Mutating a minibinder against a bacterial nucleotidyltransferase domain

The target was a bacterial protein containing a polymerase beta nucleotidyltransferase domain, and the sequence used may represent just one domain of it.

Target sequence: MTKKINFEKKTIKKICEENDIKYLGLFGSYARNEANQKSDVDLLVSFIKSKGFFELVQIENKFSKAFNVKVDLVTKNALNVYLKPYVNKDLKTLYNVNTR

The site combined a hydrophobic helical patch (Phe53, Phe54, Leu56, Val57), an acidic cluster (Asp40, Asp42, Glu60, Asp72) and a stretch of loop and helix from Ala78 to Tyr86. The binder was a minibinder of 79 residues.

Starting sequence: MSEEERIYLELTEKAMERYPEVVKKIDGKKPNEKYPVALVPKIKNNKPKLRVKIYSKKGRPRGRFLVFLDGNYELKIKN

Modelled complex:
Amino acid sequence: MTKKINFEKKTIKKICEENDIKYLGLFGSYARNEANQKSDVDLLVSFIKSKGFFELVQIENKFSKAFNVKVDLVTKNALNVYLKPYVNKDLKTLYNVNTR
Amino acid sequence: MSEEERIYLELTEKAMERYPEVVKKIDGKKPNEKYPVALVPKIKNNKPKLRVKIYSKKGRPRGRFLVFLDGNYELKIKN
């Protein structure tokens, strides 16, 4: 049985605006509808302003609490370039500062 | 300025000897073999750690492990 997460747009927008997020996308098993009860949510992120190590962990925790699931928050520059086509294939945009 | 880099994990001979379960999960048999990765910052027991998510070259998950930021692991950014 696949696990489904409520990606409520209002909650996501609030976290993204509060933390200077430019882009947030869903990839991995949840984006492919293949997630199980043990699956982490994989989020691809970019920021308007640079974030330090502890800030990234704090933002990740905000999403984990909001979704009630473990989240892996991956910055674009922390992703090997050979993975980008495979991530982009599954990618579902959750937030973009330049669009609704 | 941080650059958009190609990040892979290169395990030293020491790391391969000390962490055989990681080597087994990634089917790593040679020192300095390169594995495409995604890096995720974590804090465990009030210590900063880095989760290394290891993938095949086709983007399929192969395993993951935590690396102490003061350890003997070598992370190389390479094109």
């Amino acid at each position: 049985m696949t696990k489904k997460i409520n990606f409520e747009k209002k909650t996501i927008k609030k976290i993204c605006e509060e933390n200077d997020i430019k882009y947030l996308g869903l990839f991995g098993s949840y984006a492919r509808n293949e997630a199980n009860q043990k699956s982490d949510v994989d989020l691809l992120v970019s920021f308007i302003k640079s974030k330090g190590f502890f800030e990234l962990v704090q933002i990740e925790n905000k999403f984990s609490k909001a979704f009630n699931v473990k989240v892996d928050l991956v910055t674009k520059n922390a992703l090997n370039v050979y993975l980008k086509p495979y991530v982009n294939k599954d990618l579902k945009t959750l937030y973009n500062v330049n669009t609704r | 300025m941080s650059e958009e880099e190609r990040i892979y994990l290169e395990l030293t001979e020491k790391a391969m000897e000390r962490y055989p379960e990681v080597v087994k999960k990634i089917d790593g048999k040679k020192p300095n073999e390169k594995y495409p990765v995604a890096l995720v910052p974590k804090i465990k027991n009030n210590k900063p750690k880095l989760r290394v998510k290891i993938y095949s070259k086709k983007g399929r998950p192969r395993g993951r492990f935590l690396v102490f930021l003061d350890g003997n692991y070598e992370l190389k950014i390479k094109n």

All structures here were computed, and each change in binding reflects how a prediction model rated that variant's interface, with nothing measured.

At the start, the binder's first strand ran across the site, hydrogen bonding through the backbone of Val37 and Leu39 to target Asn80 and Ala78, and setting Pro41 and Ile43 on the hydrophobic patch. Binder Lys42, Arg51 and Lys53 formed salt bridges with the acidic cluster. A script chose the mutations and applied them to the best design so far, the incumbent, initially this starting sequence.

The first design carried p.Glu33Lys/p.Lys49Arg. Binder Glu33, in a loop, had no steady partner, and Lys49, on the second strand, only grazed target Phe53. It ranked level with the incumbent and was not kept. Lys33 found no partner either and Arg49 remained marginal, consistent with both lying outside the core interface.

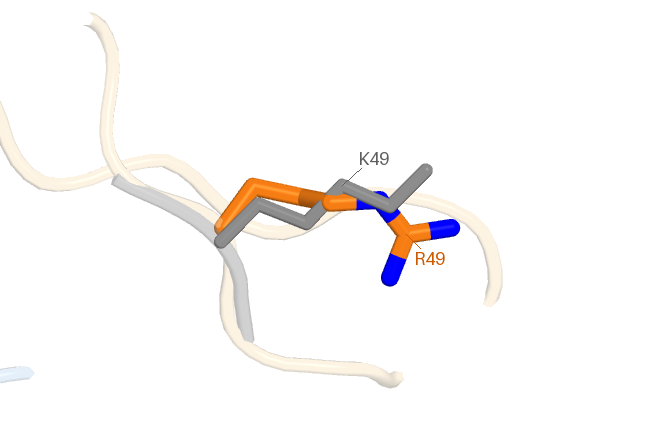
The p.Lys49Arg site, with the old side chain gray and the new one orange; target residues, blue in close-ups, are too distant to be drawn here. Only one of the repeated predictions is pictured each time, with dashes for its possible hydrogen bonds; the text counts only contacts that most of the models share.

Next, p.Lys49Tyr/p.Lys58Asp changed the same peripheral lysine together with loop residue Lys58, which rested against target Tyr86. The modelled interface was about as good as before. Tyr49 still only brushed target Phe53, Asp58 made a backbone hydrogen bond to Tyr86, and binder Arg6 left target Val81. One modest contact may have replaced another.

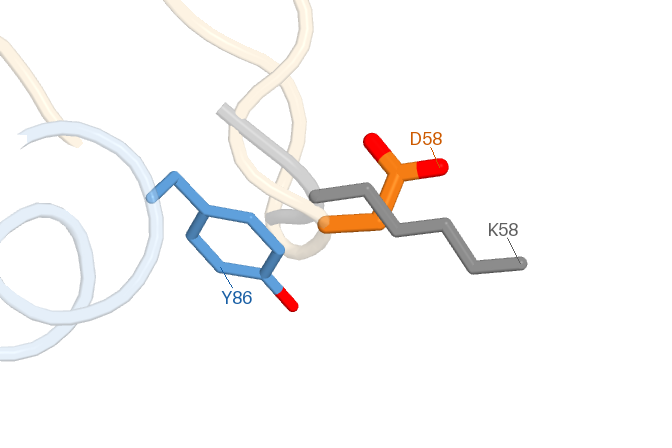
The p.Lys58Asp site beside target Tyr86.

In p.Glu13Lys/p.Glu33Lys, charges were reversed in the first helix and in a loop, at positions without lasting target contacts. The ranking hardly moved. Neither lysine engaged the target, but the pose shifted: binder Lys34 and Pro36 met target Tyr82 and Tyr35 bonded to target Asn80, while contacts from binder Arg6, Ile7 and Pro36 to Val81 or Asn80 were lost. The exchanges apparently balanced.

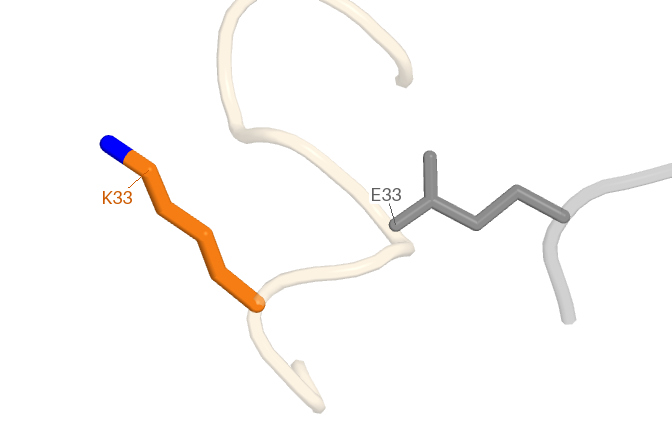
The p.Glu33Lys site, with the old binder laid onto the new pose and no target residue near enough to draw.

The pair p.Lys42Tyr/p.Lys58Asp revisited the lysine beside target Tyr86 and replaced first-strand Lys42, which formed salt bridges with target Glu60 and Asp72 and a hydrogen bond to the Val71 backbone. This design underperformed in silico, and the model could not place it reliably. Since Asp58 had been tolerated earlier, suspicion fell on the loss of positive charge at position 42.

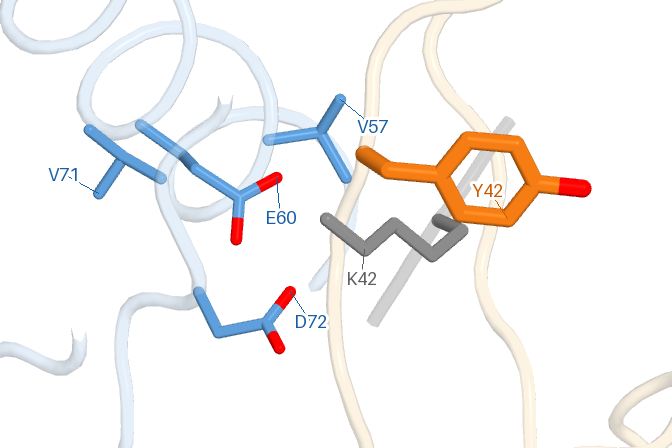
The p.Lys42Tyr variant laid onto the earlier pose, with target Val57, Glu60, Val71 and Asp72.

The same bridging lysine changed in p.Tyr8Lys/p.Lys42His, along with helical Tyr8, which lightly touched target Asn80. The design ranked worse and had no dependable pose. Histidine is shorter than lysine and mostly neutral, so, like tyrosine, it would probably serve the target's carboxylates poorly, although position 8 may have contributed.

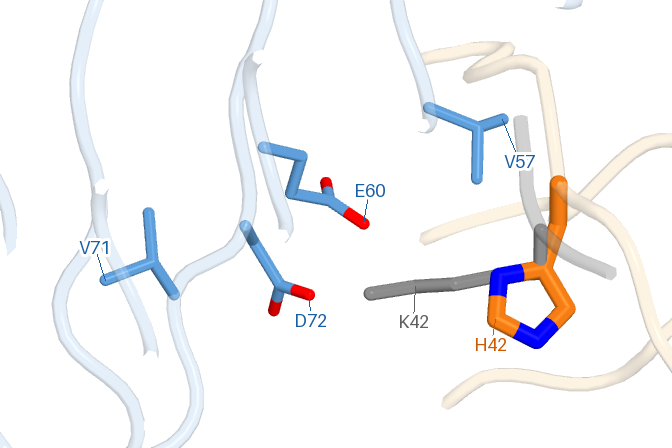
The p.Lys42His site among target Val57, Glu60, Val71 and Asp72.

With p.Tyr55Leu/p.Gly59Gln, the mutations fell on second-strand Tyr55, which lay against target Leu83, and loop Gly59, at the fringe of Leu83 and Tyr86. By the model, this design was less likely to bind, and its placement was uncertain. Leucine may not reproduce the ring's broad packing surface, or the loop may need glycine's backbone freedom.

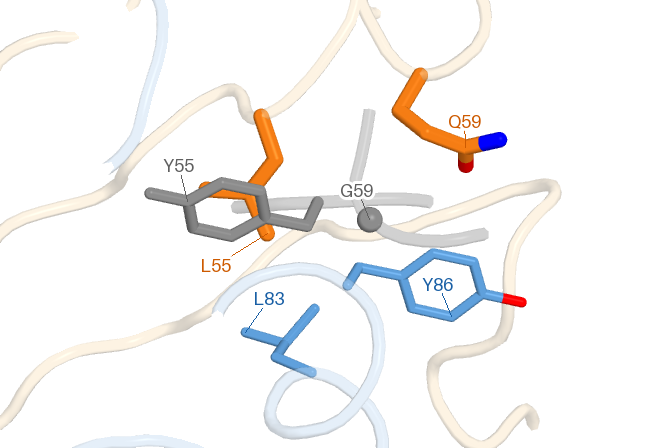
The p.Tyr55Leu/p.Gly59Gln variant laid onto the earlier pose, with target Leu83 and Tyr86.

Then came p.Ala38Trp/p.Lys49Leu. Binder Ala38, on the first strand, lay just within reach of target Val74, Ala78, Leu79 and Leu83, while Lys49 skimmed target Phe53. The modelled interface deteriorated, leaving no trustworthy arrangement. Position 49 had accepted other residues, so a plausible explanation is that the bulky indole pushed the strand away from its backbone partners.

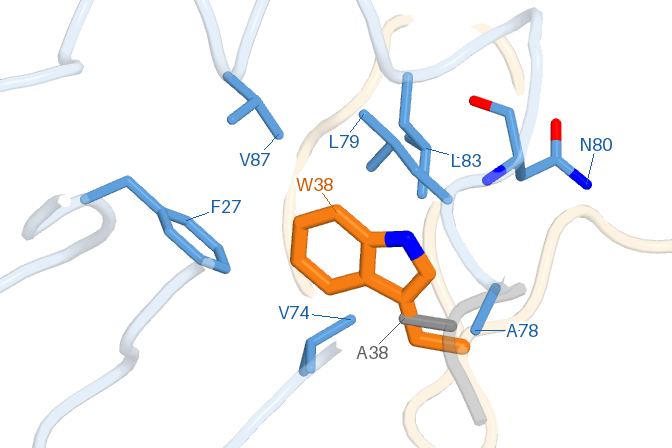
The p.Ala38Trp site with surrounding target residues, including Phe27, Val74, Ala78, Leu79 and Leu83.

In p.Glu5Asp/p.Pro36Leu, helical Glu5 had been in glancing contact with target Asn77 and Leu79, and loop Pro36 had sat against Asn80 and Leu83. The result was a near tie, so the incumbent stayed. In a shifted pose, Asp5 reached target Gly52 and Phe53, bonding to the latter's backbone, and Leu36 covered target Tyr82, Leu83 and Tyr86. Losses elsewhere, including the backbone bond from binder Leu39 to target Ala78, may have offset these gains.

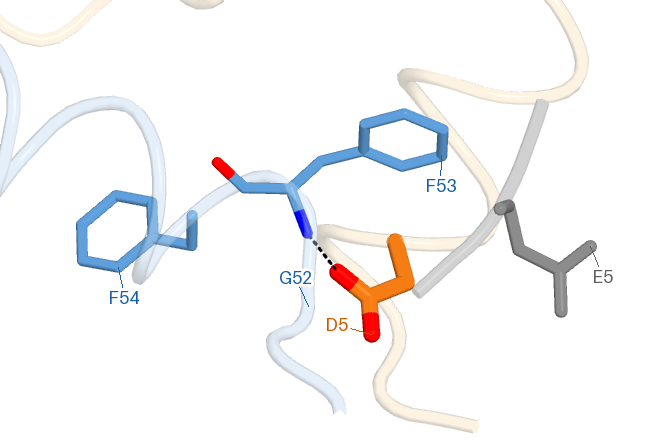
The p.Glu5Asp site by target Gly52, Phe53 and Phe54, with the old binder laid onto the new pose.

Both mutations in p.Val40Tyr/p.Ile43Tyr lay on the first strand, where Val40 contacted target Asp72 and Ile43 contacted Phe54 and Val57. Together they were predicted to destabilize the complex, and no convincing pose emerged. Either ring could have been too large for a strand lying so close to the target.

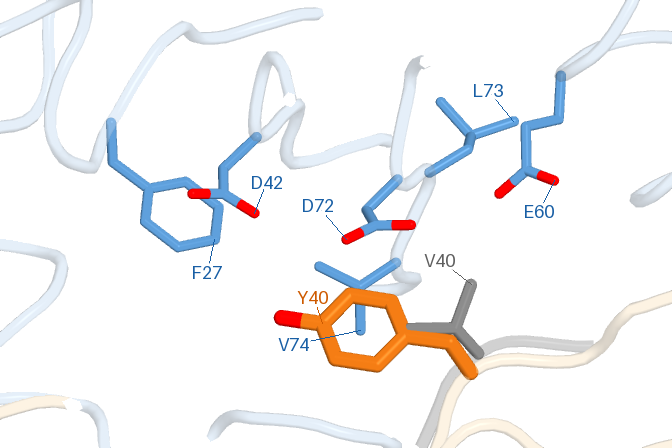
The p.Val40Tyr site with target Phe27, Asp42, Glu60, Asp72, Leu73 and Val74.

The design p.Ile7Phe/p.Ile43Leu changed that isoleucine again, plus helical Ile7, which touched target Ala78 and made a backbone hydrogen bond to Asn80. It performed much like the incumbent in silico. Both new residues kept the old contacts, suggesting that leucine supplied a similar aliphatic surface and that position 7 had room for a ring.

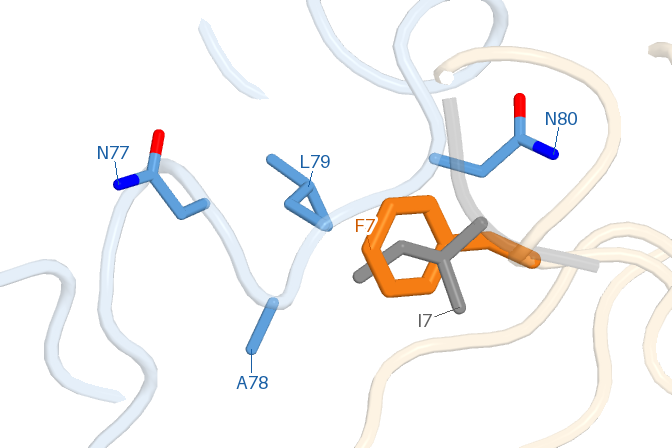
The p.Ile7Phe site near target Asn77, Ala78, Leu79 and Asn80.

In p.Ala38Pro/p.Lys58Arg, the residues replaced were the alanine facing target Val74 and the lysine lying on target Tyr86. This combination ranked worse, with no pose firm enough to interpret. Proline lacks an amide hydrogen and restricts the backbone, so it may have distorted the strand, though an effect of Arg58 could not be excluded.

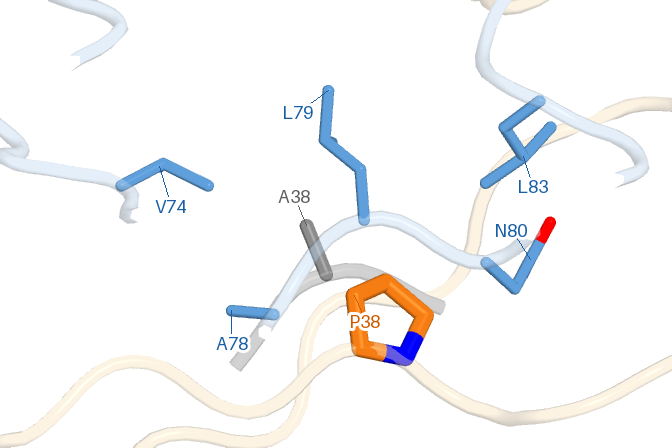
The p.Ala38Pro site facing target Val74, Ala78, Leu79, Asn80 and Leu83.

That alanine changed again in p.Ala38Thr/p.Lys53Val, now with second-strand Lys53, the salt-bridge partner of target Asp42 and Asp72. The model judged binding less likely and could not settle on a placement. Valine cannot pair with carboxylates, and branched threonine may have crowded the alanine's space; either could account for the result.

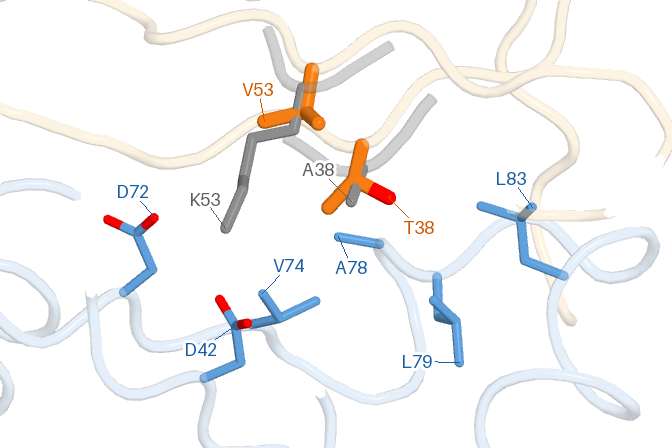
The p.Ala38Thr/p.Lys53Val sites with target Asp42, Asp72, Val74, Ala78, Leu79 and Leu83.

The neighbouring mutations p.Lys42Asn/p.Ile43Leu replaced the lysine bridging target Glu60 and Asp72 and the isoleucine on the hydrophobic patch. The design underperformed in silico, and its contacts could not be read reliably. Leu43 had been tolerated before, which pointed toward Asn42. Tyrosine, histidine and asparagine all lack lysine's long, positively charged arm.

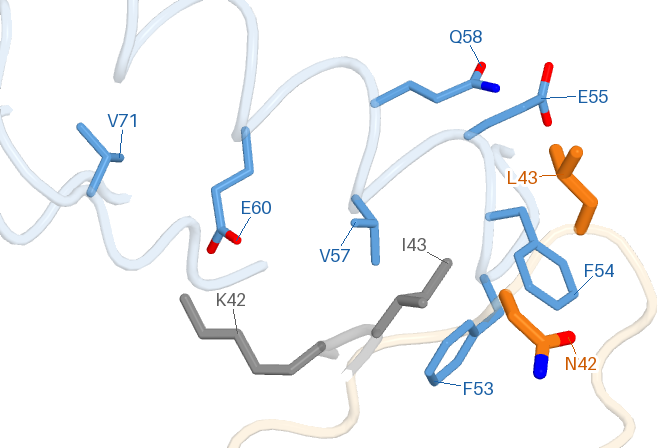
The p.Lys42Asn/p.Ile43Leu variant laid onto the earlier pose, with target residues including Phe54, Val57, Glu60 and Val71.

With p.Val37Gly/p.Ala38Gly, side chains were removed from Val37, whose backbone paired with target Asn80, and from its lightly contacting neighbour. The modelled interface deteriorated and the pose became doubtful. Glycine can still make backbone bonds, but consecutive glycines probably loosened the strand. Alanine may suit position 38 by combining small size with a regular backbone, although it was never mutated alone.

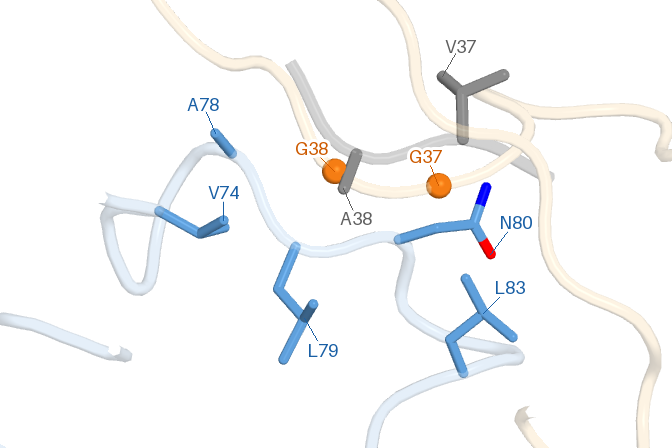
The p.Val37Gly/p.Ala38Gly sites opposite target Val74, Ala78, Leu79, Asn80 and Leu83.

The next design, p.Glu13Lys/p.Asn32Asp, altered helical Glu13 and loop Asn32, neither in steady contact with the target. It outperformed the starting design in silico by a wide margin and became the incumbent, so both mutations were carried forward. Neither new residue engaged the target. Elsewhere, binder Glu4 settled against target Gly52 and Phe54 and hydrogen bonded to the Phe53 backbone, while binder Arg6, Ile7 and Leu69 lost contacts with target Val81, Asn80 and Phe53, respectively. The helix may have seated better, but the contacts do not explain how the mutations would cause that. Lys13 had brought no gain alongside Lys33, and Asp32 was never tested alone, so the credit belongs to the pair.

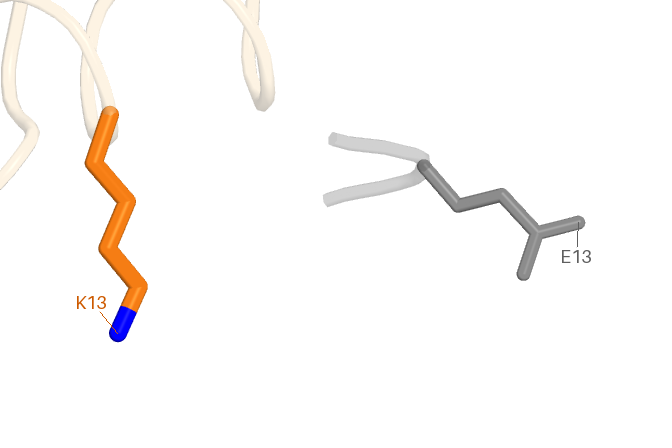
The p.Glu13Lys site, with the old binder laid onto the new pose and no target residue within drawing range.

On this background, p.Pro36Tyr/p.Ala38Lys replaced the proline against target Asn80 and Leu83 and the alanine near Val74. The design ranked far worse than the new incumbent and lacked a credible pose. Lysine would bring length and charge into a close, largely nonpolar space, in keeping with the apparent preference for alanine, though Tyr36 may have shared the blame.

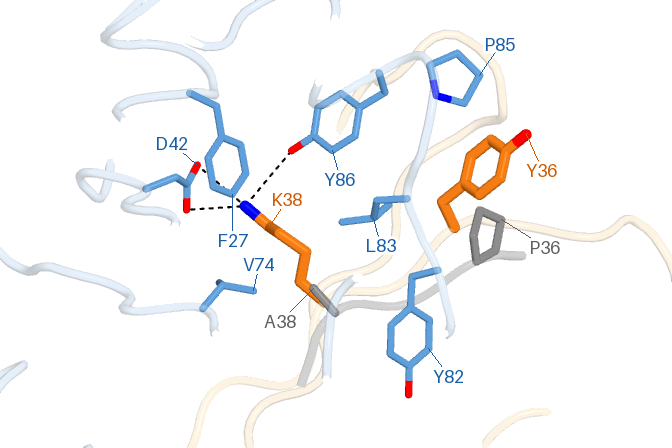
The p.Pro36Tyr/p.Ala38Lys sites with target Phe27, Asp42, Val74, Tyr82, Leu83, Pro85 and Tyr86.

In p.Glu4Gln/p.Gly59Ser, the glycine bordering target Leu83 and Tyr86 changed along with helical Glu4, which bonded to the target Phe53 backbone but also lay near the like charge of target Glu55. The pair was predicted to destabilize the complex. Gln4 stayed against Gly52 and Phe54 but lost the hydrogen bond, and Ser59 made only faint contacts. Binder Glu5 and Tyr8 found new partners, while Ile7, Pro36 and Lys42 lost some packing. The carboxylate's bond may have been worth more than relief from repulsion, but both designs that replaced Gly59 had now fared worse, leaving the cause open.

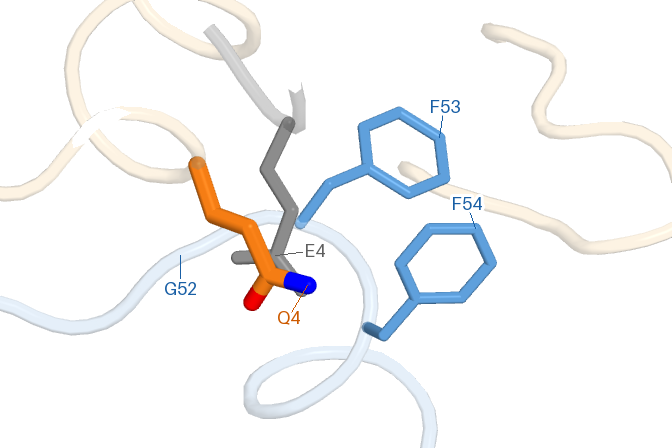
The p.Glu4Gln site beside target Gly52, Phe53 and Phe54.

Methionines entered in p.Leu39Met/p.Lys49Met, replacing the first-strand leucine that paired with the target Ala78 backbone and the lysine at the edge of target Phe53. The ranking was essentially unchanged, and the incumbent stood. Met39 preserved the bond, as expected for a main-chain interaction, and Met49 stayed peripheral. Binder residues 34 to 36 gained contacts with target Tyr82 and Asn80, perhaps offset as Pro36 left Asn80 and binder Arg64 lost its salt bridge to target Asp40.

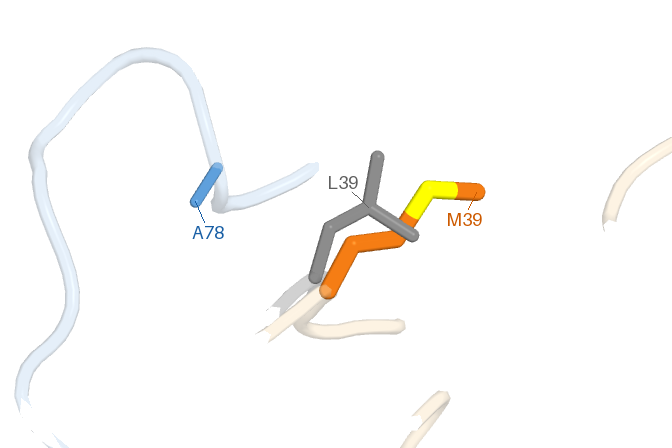
The p.Leu39Met site next to target Ala78.

The pair p.Glu33Lys/p.Lys49Arg then returned on the current incumbent, where Glu33 still had no steady partner and Lys49 only grazed target Phe53. The modelled interface improved, and this design became the incumbent. Lys33 just reached target Tyr82, and Arg49 remained marginal. Binder Lys34 and Pro36 now packed against Tyr82, with Pro36 leaving target Asn80 and Tyr35 making a backbone hydrogen bond to it. Gaining these contacts while retaining the binder's Arg64 salt bridge may have helped, though similar loop contacts had appeared without benefit before. The same pair had been neutral on the starting sequence, so its predicted value depended on the background.

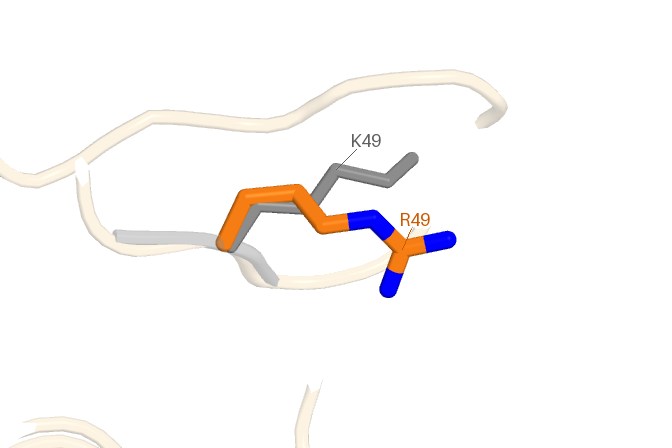
The p.Lys49Arg site, with no target residue close enough to be shown.

That design was the best overall, carrying p.Glu13Lys/p.Asn32Asp/p.Glu33Lys/p.Lys49Arg. It ranked far better than the start, with a confidently predicted interface.

Final sequence: MSEEERIYLELTKKAMERYPEVVKKIDGKKPDKKYPVALVPKIKNNKPRLRVKIYSKKGRPRGRFLVFLDGNYELKIKN

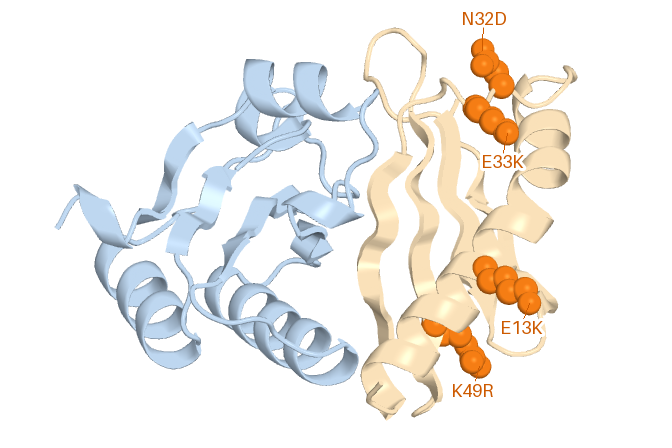
The whole final complex, with the target pale blue, the binder pale orange and side chains that differ from the start as orange spheres.

For this target, the predictions favor a closely fitted binder strand, with positions 37 and 39 bonding through their backbones to target Asn80 and Ala78 and alanine between them. They favor long, positive side chains at binder positions 42, 51, 53 and 64 facing the acidic cluster. The evidence is strongest for Lys42, while Arg51 and Arg64 were never mutated. The hydrophobic patch was covered by binder Ile7, Tyr8, Leu11, Pro41 and Pro48, with isoleucine or leucine suiting position 43. At the edges, the preferred model placed binder Glu4 at the target Phe53 backbone, Lys34 and Pro36 on target Tyr82, and Tyr55 on target Leu83.

With the caution that mutations always came in pairs, the predictions argue against removing the charge at binder positions 42 or 53, putting larger residues, proline or glycine at 38, installing tyrosines at 40 and 43 together, or replacing Gly59 along with Glu4 or Tyr55. They favor keeping the central contacts intact and varying the polar residues around them, where the computed gains arose.